Designing a helical minibinder against a DUF3127 domain-containing protein

The target is a DUF3127 domain-containing protein, or possibly one domain of it. The site spans several strands and their adjoining loops, plus the proline-rich end of the chain.

Target sequence: MEIKGRVVANLGVQKGRSKAGNEWSKATVVVEYGDQYPKKIALDNMKNADSFGALEVGTEGTFHIEVESREFNGRWYTSVNCWKWETTQQAPAQPVQQPVYQQTQAPKDDMGDPLPF

Starting binder, 67 residues: GEELIRRYDRALQRAETFEALKRAYDRNFDELVRLAPEIGAEAADEVHRELEDMYKARYNEIARRLQ

In silico complex, binder last:
């Protein structure tokens, strides 16, 4: 499945850990797509999280995604995994002052993230 | 609880490819869905969270090996 759109937010690389100390990392990027009624979709990547998490806001491209949902305990968890992307151009981003991300505010793990395929 | 988590961790740790990992995860997940009524919703949610974290960790490890 392909989405053609533009990066409108980069949530950075998120890290988590199990009680046994198993650590993981995941990058999340938000893409806006659609012509008449634009929609936003959060895309995850764990395989190449550093590269995916380096995409700049304003980047246009084609994002190859896989979408899966699983139900557990009466709740549905949906994952949207971007396994390949091809960029075409970026917004002209001369010294864009990004929000302050030194102490990254990427607080999500939060929210029942389903897994990559 | 803890026995399920340990058994699931062993199953995921045996996977050496993304495909094998997904199959192991799916088997463990399907079992947990069946067991949830027996062990209670709270315990089932805890095991589910641990299964997801273990999967994510193994996924990253496999990805690093292939780099």
């Amino acid at each position: 499945m392909e989405i053609k759109g533009r990066v409108v937010a980069n949530l950075g690389v998120q890290k988590g850990r199990s009680k046994a100390g198993n650590e993981w990392s995941k990058a999340t990027v938000v893409v806006e797509y659609g012509d008449q009624y634009p929609k936003k979709i959060a895309l995850d990547n764990m395989k190449n999280a550093d590269s995916f998490g380096a995409l700049e806001v304003g980047t246009e491209g084609t994002f190859h995604i896989e979408v899966e949902s699983r139900e557990f305990n009466g709740r549905w968890y949906t994952s949207v995994n971007c396994w390949k992307w091809e960029t075409t151009q970026q917004a002209p981003a001369q010294p864009v002052q990004q929000p302050v991300y030194q102490q990254t505010q990427a607080p999500k793990d939060d929210m029942g993230d389903p897994l990559p395929f | 609880g803890e026995e399920l988590i340990r058994r699931y961790d062993r199953a995921l740790q045996r996977a050496e490819t993304f495909e094998a990992l997904k199959r192991a995860y799916d088997r463990n997940f399907d079992e947990l869905v069946r067991l949830a009524p027996e062990i209670g919703a709270e315990a089932a949610d805890e095991v589910h969270r641990e299964l997801e974290d273990m999967y994510k960790a193994r996924y990253n490890e496999i990805a690093r090996r292939l780099q």

The binder makes contact through its second and third helices and serves as the first incumbent, the best design so far, from which each mutant is made and against which it is judged. All structures and changes in binding here come from computation, not experiment. Residues belong to the binder unless marked as the target's.

1. F18E/E52Y. F18 in helix 2 rests against target K47, and E52 in helix 3 against target L115. The result is a large predicted loss, with no reliable bound structure. Either removing an aromatic contact or crowding the target's tail with tyrosine could be responsible.

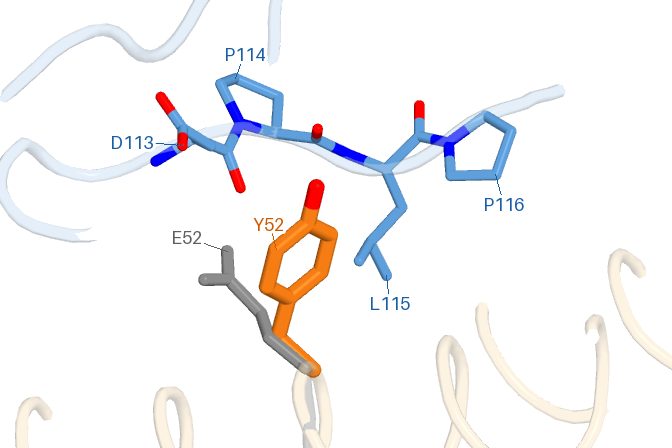
E52Y overlaid near target L115 and P116, with the old side chain gray, the new one orange and target residues blue. Throughout, dashed lines are the polar contacts of just the one model drawn; only those that persist from model to model count as bonds in the text.

2. H48L/N60G. Both sit in helix 3: H48 contacts target F72 and Y77, while N60 lies against target W24 and hydrogen-bonds to the backbone of target S25 and M46. Predicted affinity decreases, and the binding mode becomes uncertain. Leucine lacks a flat ring, and glycine both removes the amide and tends to weaken helices.

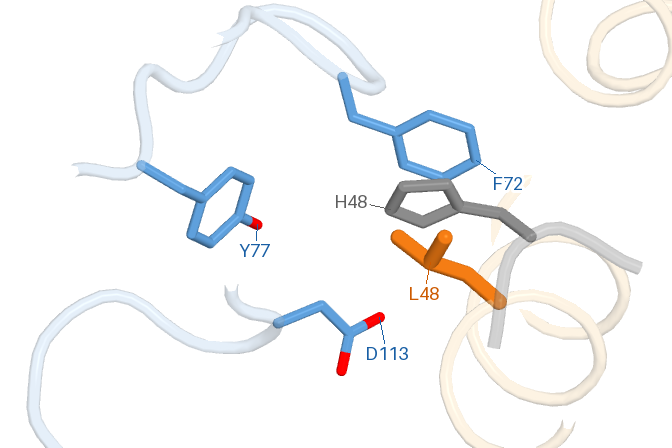
H48L beside target F72 and Y77.

3. V33I/A57I. V33 in helix 2 touches target F72, and A57 in helix 3 touches target N22. Predicted binding is reduced. No dependable complex emerges, but branched isoleucine may be too bulky where alanine fitted.

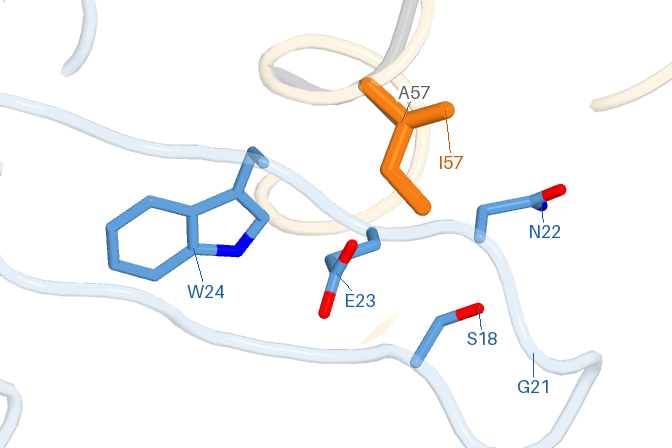
A57I overlaid near target N22 and W24.

4. E52Y/Q67T. E52 contacts target L115, while the terminal Q67 only grazes target K47 and N48. The pair is predicted to be strongly deleterious, leaving the binder's placement unresolved. E52Y is shared with mutant 1, which makes it the likelier cause, though it is never tested alone.

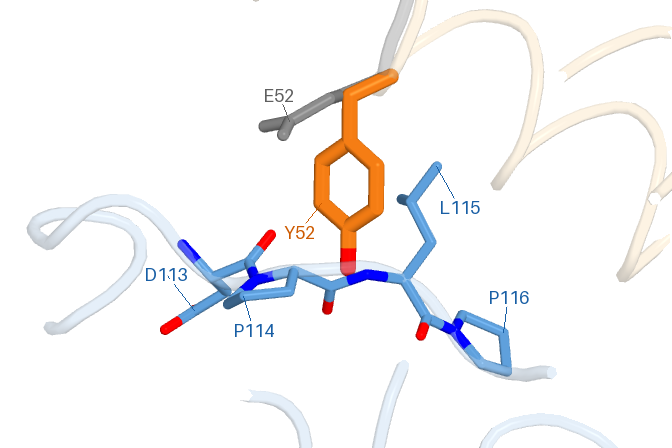
E52Y overlaid beside target residues D113 to P116.

5. K22N/N60G. K22 in helix 2 sits near the like-charged target R70, and N60 bonds to the target backbone. Predicted affinity drops sharply, and the complex cannot be modelled with confidence. Any relief of repulsion is apparently outweighed, and this second loss with N60G suggests that the asparagine matters.

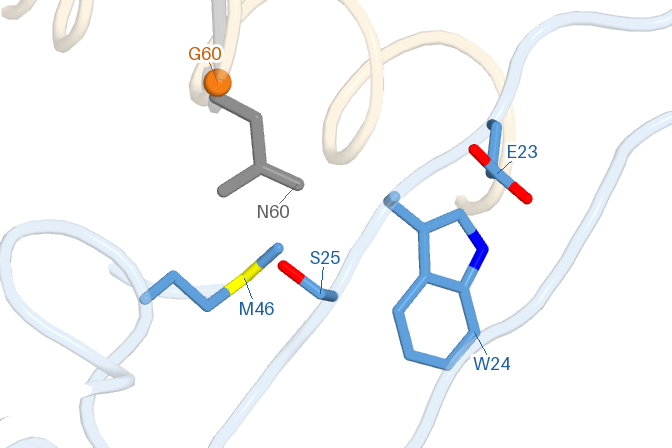
N60G overlaid near target W24, S25 and M46.

6. V33K/M54E. V33 lies against target F72, and M54 in helix 3 has no consistent contact. This is a predicted gain, and the mutant becomes the incumbent. K33 still touches target F72 and adds a salt bridge and backbone hydrogen bond to target E71. E54 hydrogen-bonds to target S18 and N22. Both plausibly help by matching polar groups at the edges of the site.

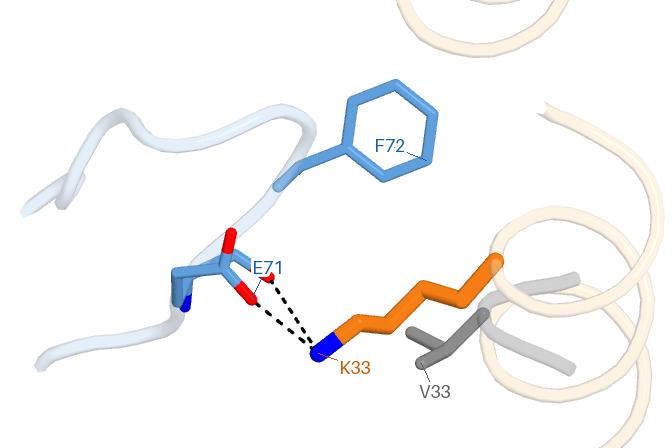
V33K beside target E71 and F72.

7. K22P/Q67D. K22, still near target R70, now also contacts target P114; Q67 brushes target K47 and N48. Predicted binding is greatly reduced, with no trustworthy pose. Proline lacks the backbone NH that a helix needs, so it may distort helix 2.

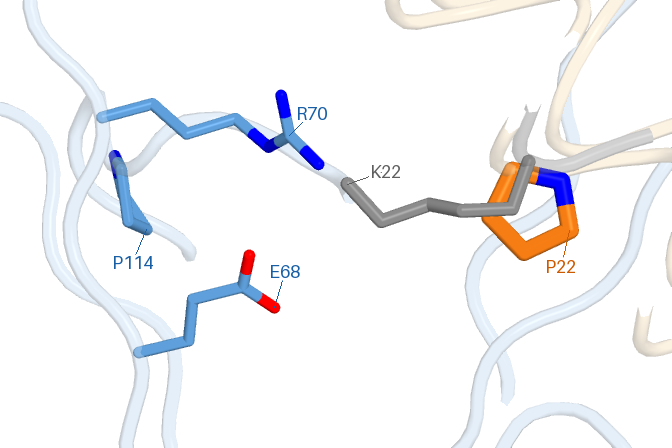
K22P near target E68, R70 and P114.

8. Y25L/Y55R. Y25 in helix 2 lies along target R70, and Y55 in helix 3 against target P116. The mutations are expected to reduce affinity substantially. The bound structure is unclear, but aromatic rings pair well with arginine and proline, and both rings are gone.

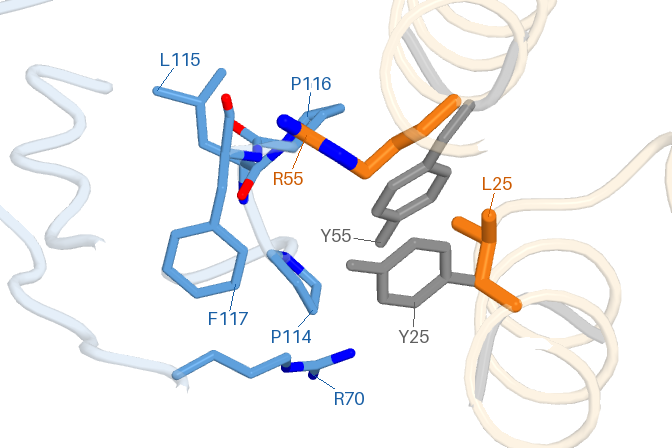
Y55R and Y25L overlaid near target R70, P116 and F117.

9. E54M/K56Y. E54 hydrogen-bonds to target S18 and N22. K56, in helix 3, contacts target W24, M46 and P116, bonds to the backbone of target F117, and sits near the like-charged target K26. A predicted loss follows. M54 hardly reaches target S18, and Y56 keeps the packing but drops the hydrogen bond. Lost polar contacts at either position could explain it.

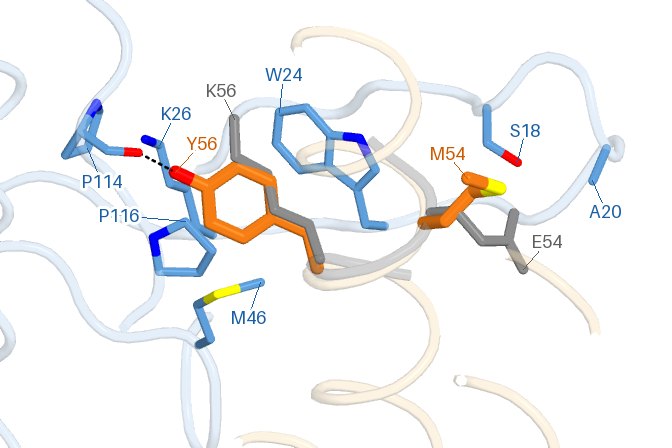
K56Y and E54M among target S18, W24, M46 and P116.

10. Q13R/L32T. Q13 in helix 1 skims target A20 and N22, while L32 in helix 2 presses on target F72. Predicted affinity decreases steeply, and no convincing complex forms. Smaller, more polar threonine probably covers the phenyl ring poorly, though the arginine may contribute.

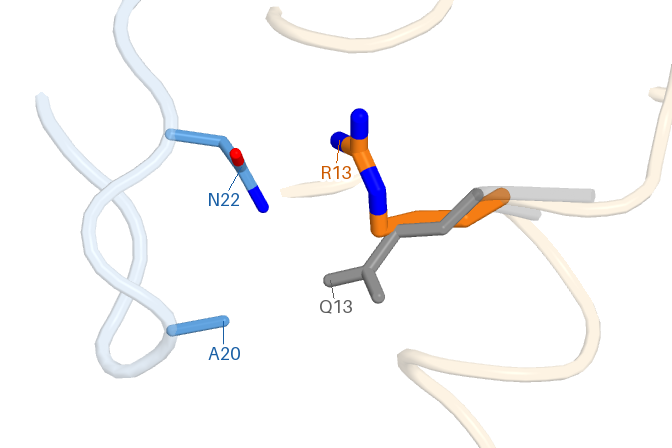
Q13R near target A20 and N22.

11. E50A/E54K. E50 in helix 3 contacts target S18 and K19 and bonds to the latter's backbone; E54 bonds to target S18 and N22. The predicted loss is large, and the pose is indeterminate. Removing two acids and adding a lysine likely suits this positively charged loop badly.

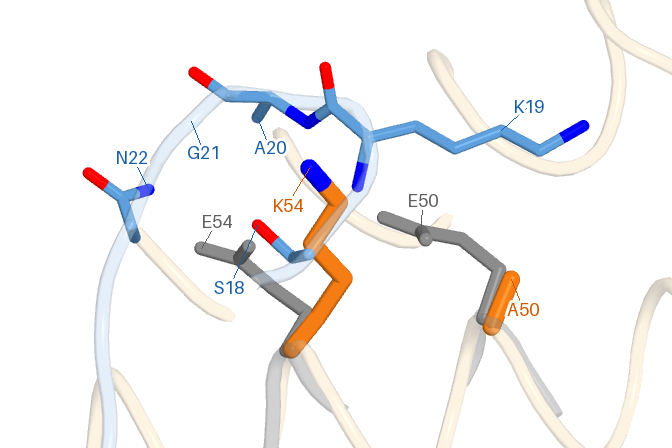
E54K and E50A overlaid along target residues S18 to N22.

12. D9Y/K56Y. D9 in helix 1 makes marginal contact with target A20, and K56 sits among target W24, M46, P116 and F117. Predicted binding is much reduced, without a credible structure to inspect. K56Y again accompanies a loss, but D9Y may share responsibility.

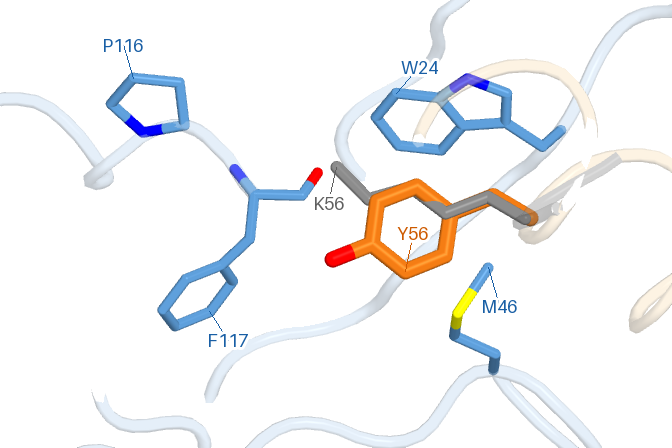
K56Y among target W24, M46, P116 and F117.

13. F18T/Q67M. F18 contacts target K47 and now D113, while Q67 barely reaches target K47 and N48. This mutant is predicted to be deleterious. Neither new side chain holds a contact, and Y59 loses target P114 and P116. The phenylalanine may help seat the target's tail.

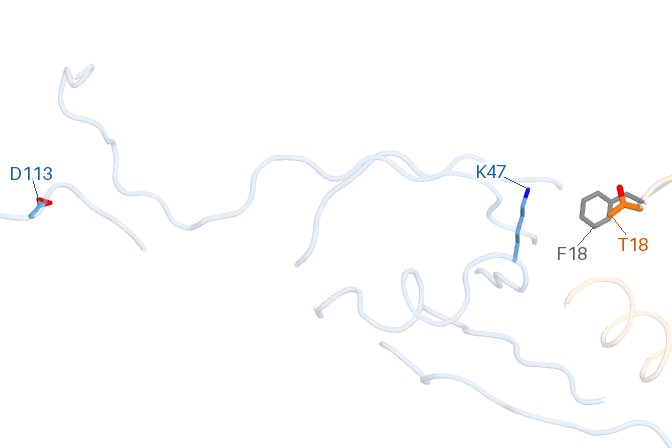
F18T near target K47 and D113.

14. A36E/Y59R. A36 in helix 2 grazes target N73. Y59 in helix 3 spans target M46, K47 and P114 to P116. Predicted affinity falls heavily, and no clear binding mode remains. Arginine probably replaces the ring poorly in this largely nonpolar patch, and it brings positive charge near target K47.

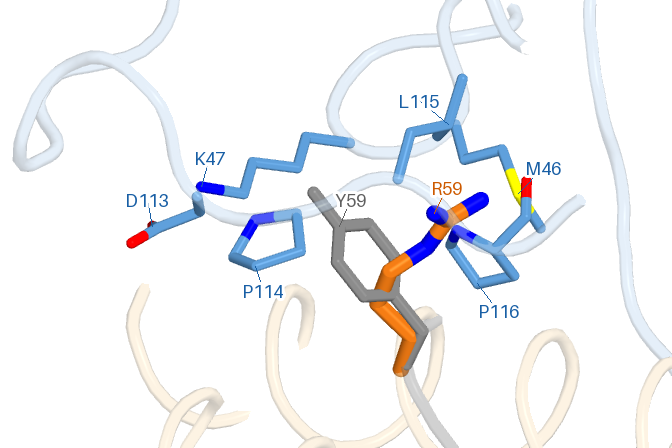
Y59R overlaid among target M46, K47 and P114 to P116.

15. I5M/H48F. I5 in helix 1 just reaches target K19, and H48 contacts target F72 and Y77. Predicted binding is improved, making this the new incumbent. M5 remains peripheral, while F48 keeps both aromatic partners. Elsewhere, E50 gains a bond to the backbone of target A20, and E52 meets target F117. A less polar ring plausibly suits this spot, and its shape may be what leucine lacked in mutant 2, although neither change is isolated.

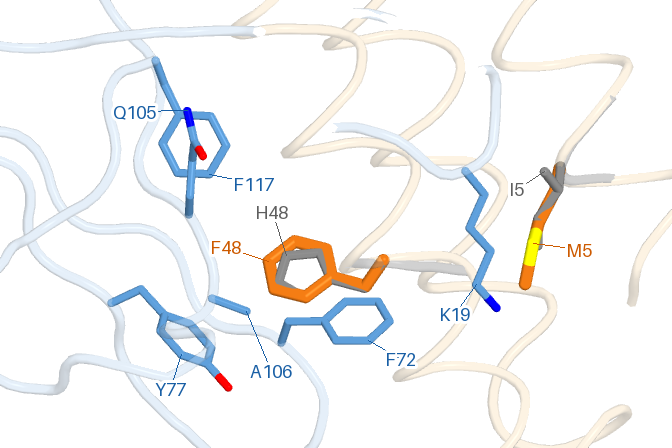
H48F and I5M near target K19, F72 and Y77, with the previous binder overlaid.

16. R49E/L66Q. Neither helix 3 residue has a lasting target contact. The pair is expected to enhance affinity and is kept. The new side chains make no steady contact either, so the effect seems indirect. Target R70 trades its salt bridge with D26 for one with E52 and is no longer close to K22. Y55 bonds to the backbone of target L115, and K56 replaces E52 against target F117. These shifts leave the role of each mutation unexplained.

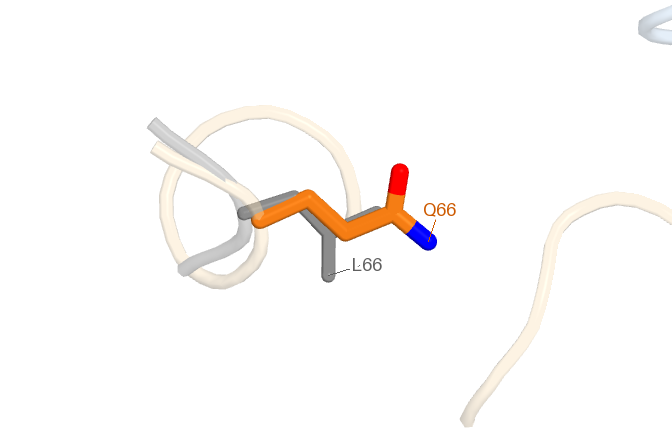
L66Q, with no target residue close enough to be drawn.

The best design overall is mutant 16, which carries I5M/V33K/H48F/R49E/M54E/L66Q. It has a confidently modelled interface and a large predicted gain over the start.

Final sequence: GEELMRRYDRALQRAETFEALKRAYDRNFDELKRLAPEIGAEAADEVFEELEDEYKARYNEIARRQQ

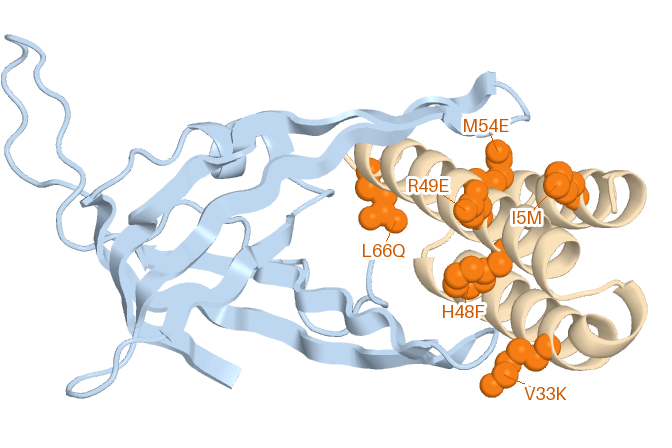
The final complex, with the target pale blue, the binder pale orange and the changed side chains as orange spheres.

So what does this target want? Since the mutations came in pairs, individual preferences are inferences. The predictions favor hydrophobic cover for target F72 from F29, L32 and F48, and aromatic rings at 18, 25, 55 and 59 around target K47, R70 and the proline-rich tail.

They also favor matched polar groups: acids at 50 and 54 for the target's S18 to N22 stretch, E52 for target R70, and K33 for target E71. Around target W24, the modelled interface uses hydrogen bonds from D53 and N60, with K56 packed alongside.

The predictions argue against stripping the interface tyrosines or F18, placing tyrosine at 52 or 56, adding bulk at 57, or reversing the charge at 54. They likewise disfavor proline at 22 and glycine at 60, both within contacting helices.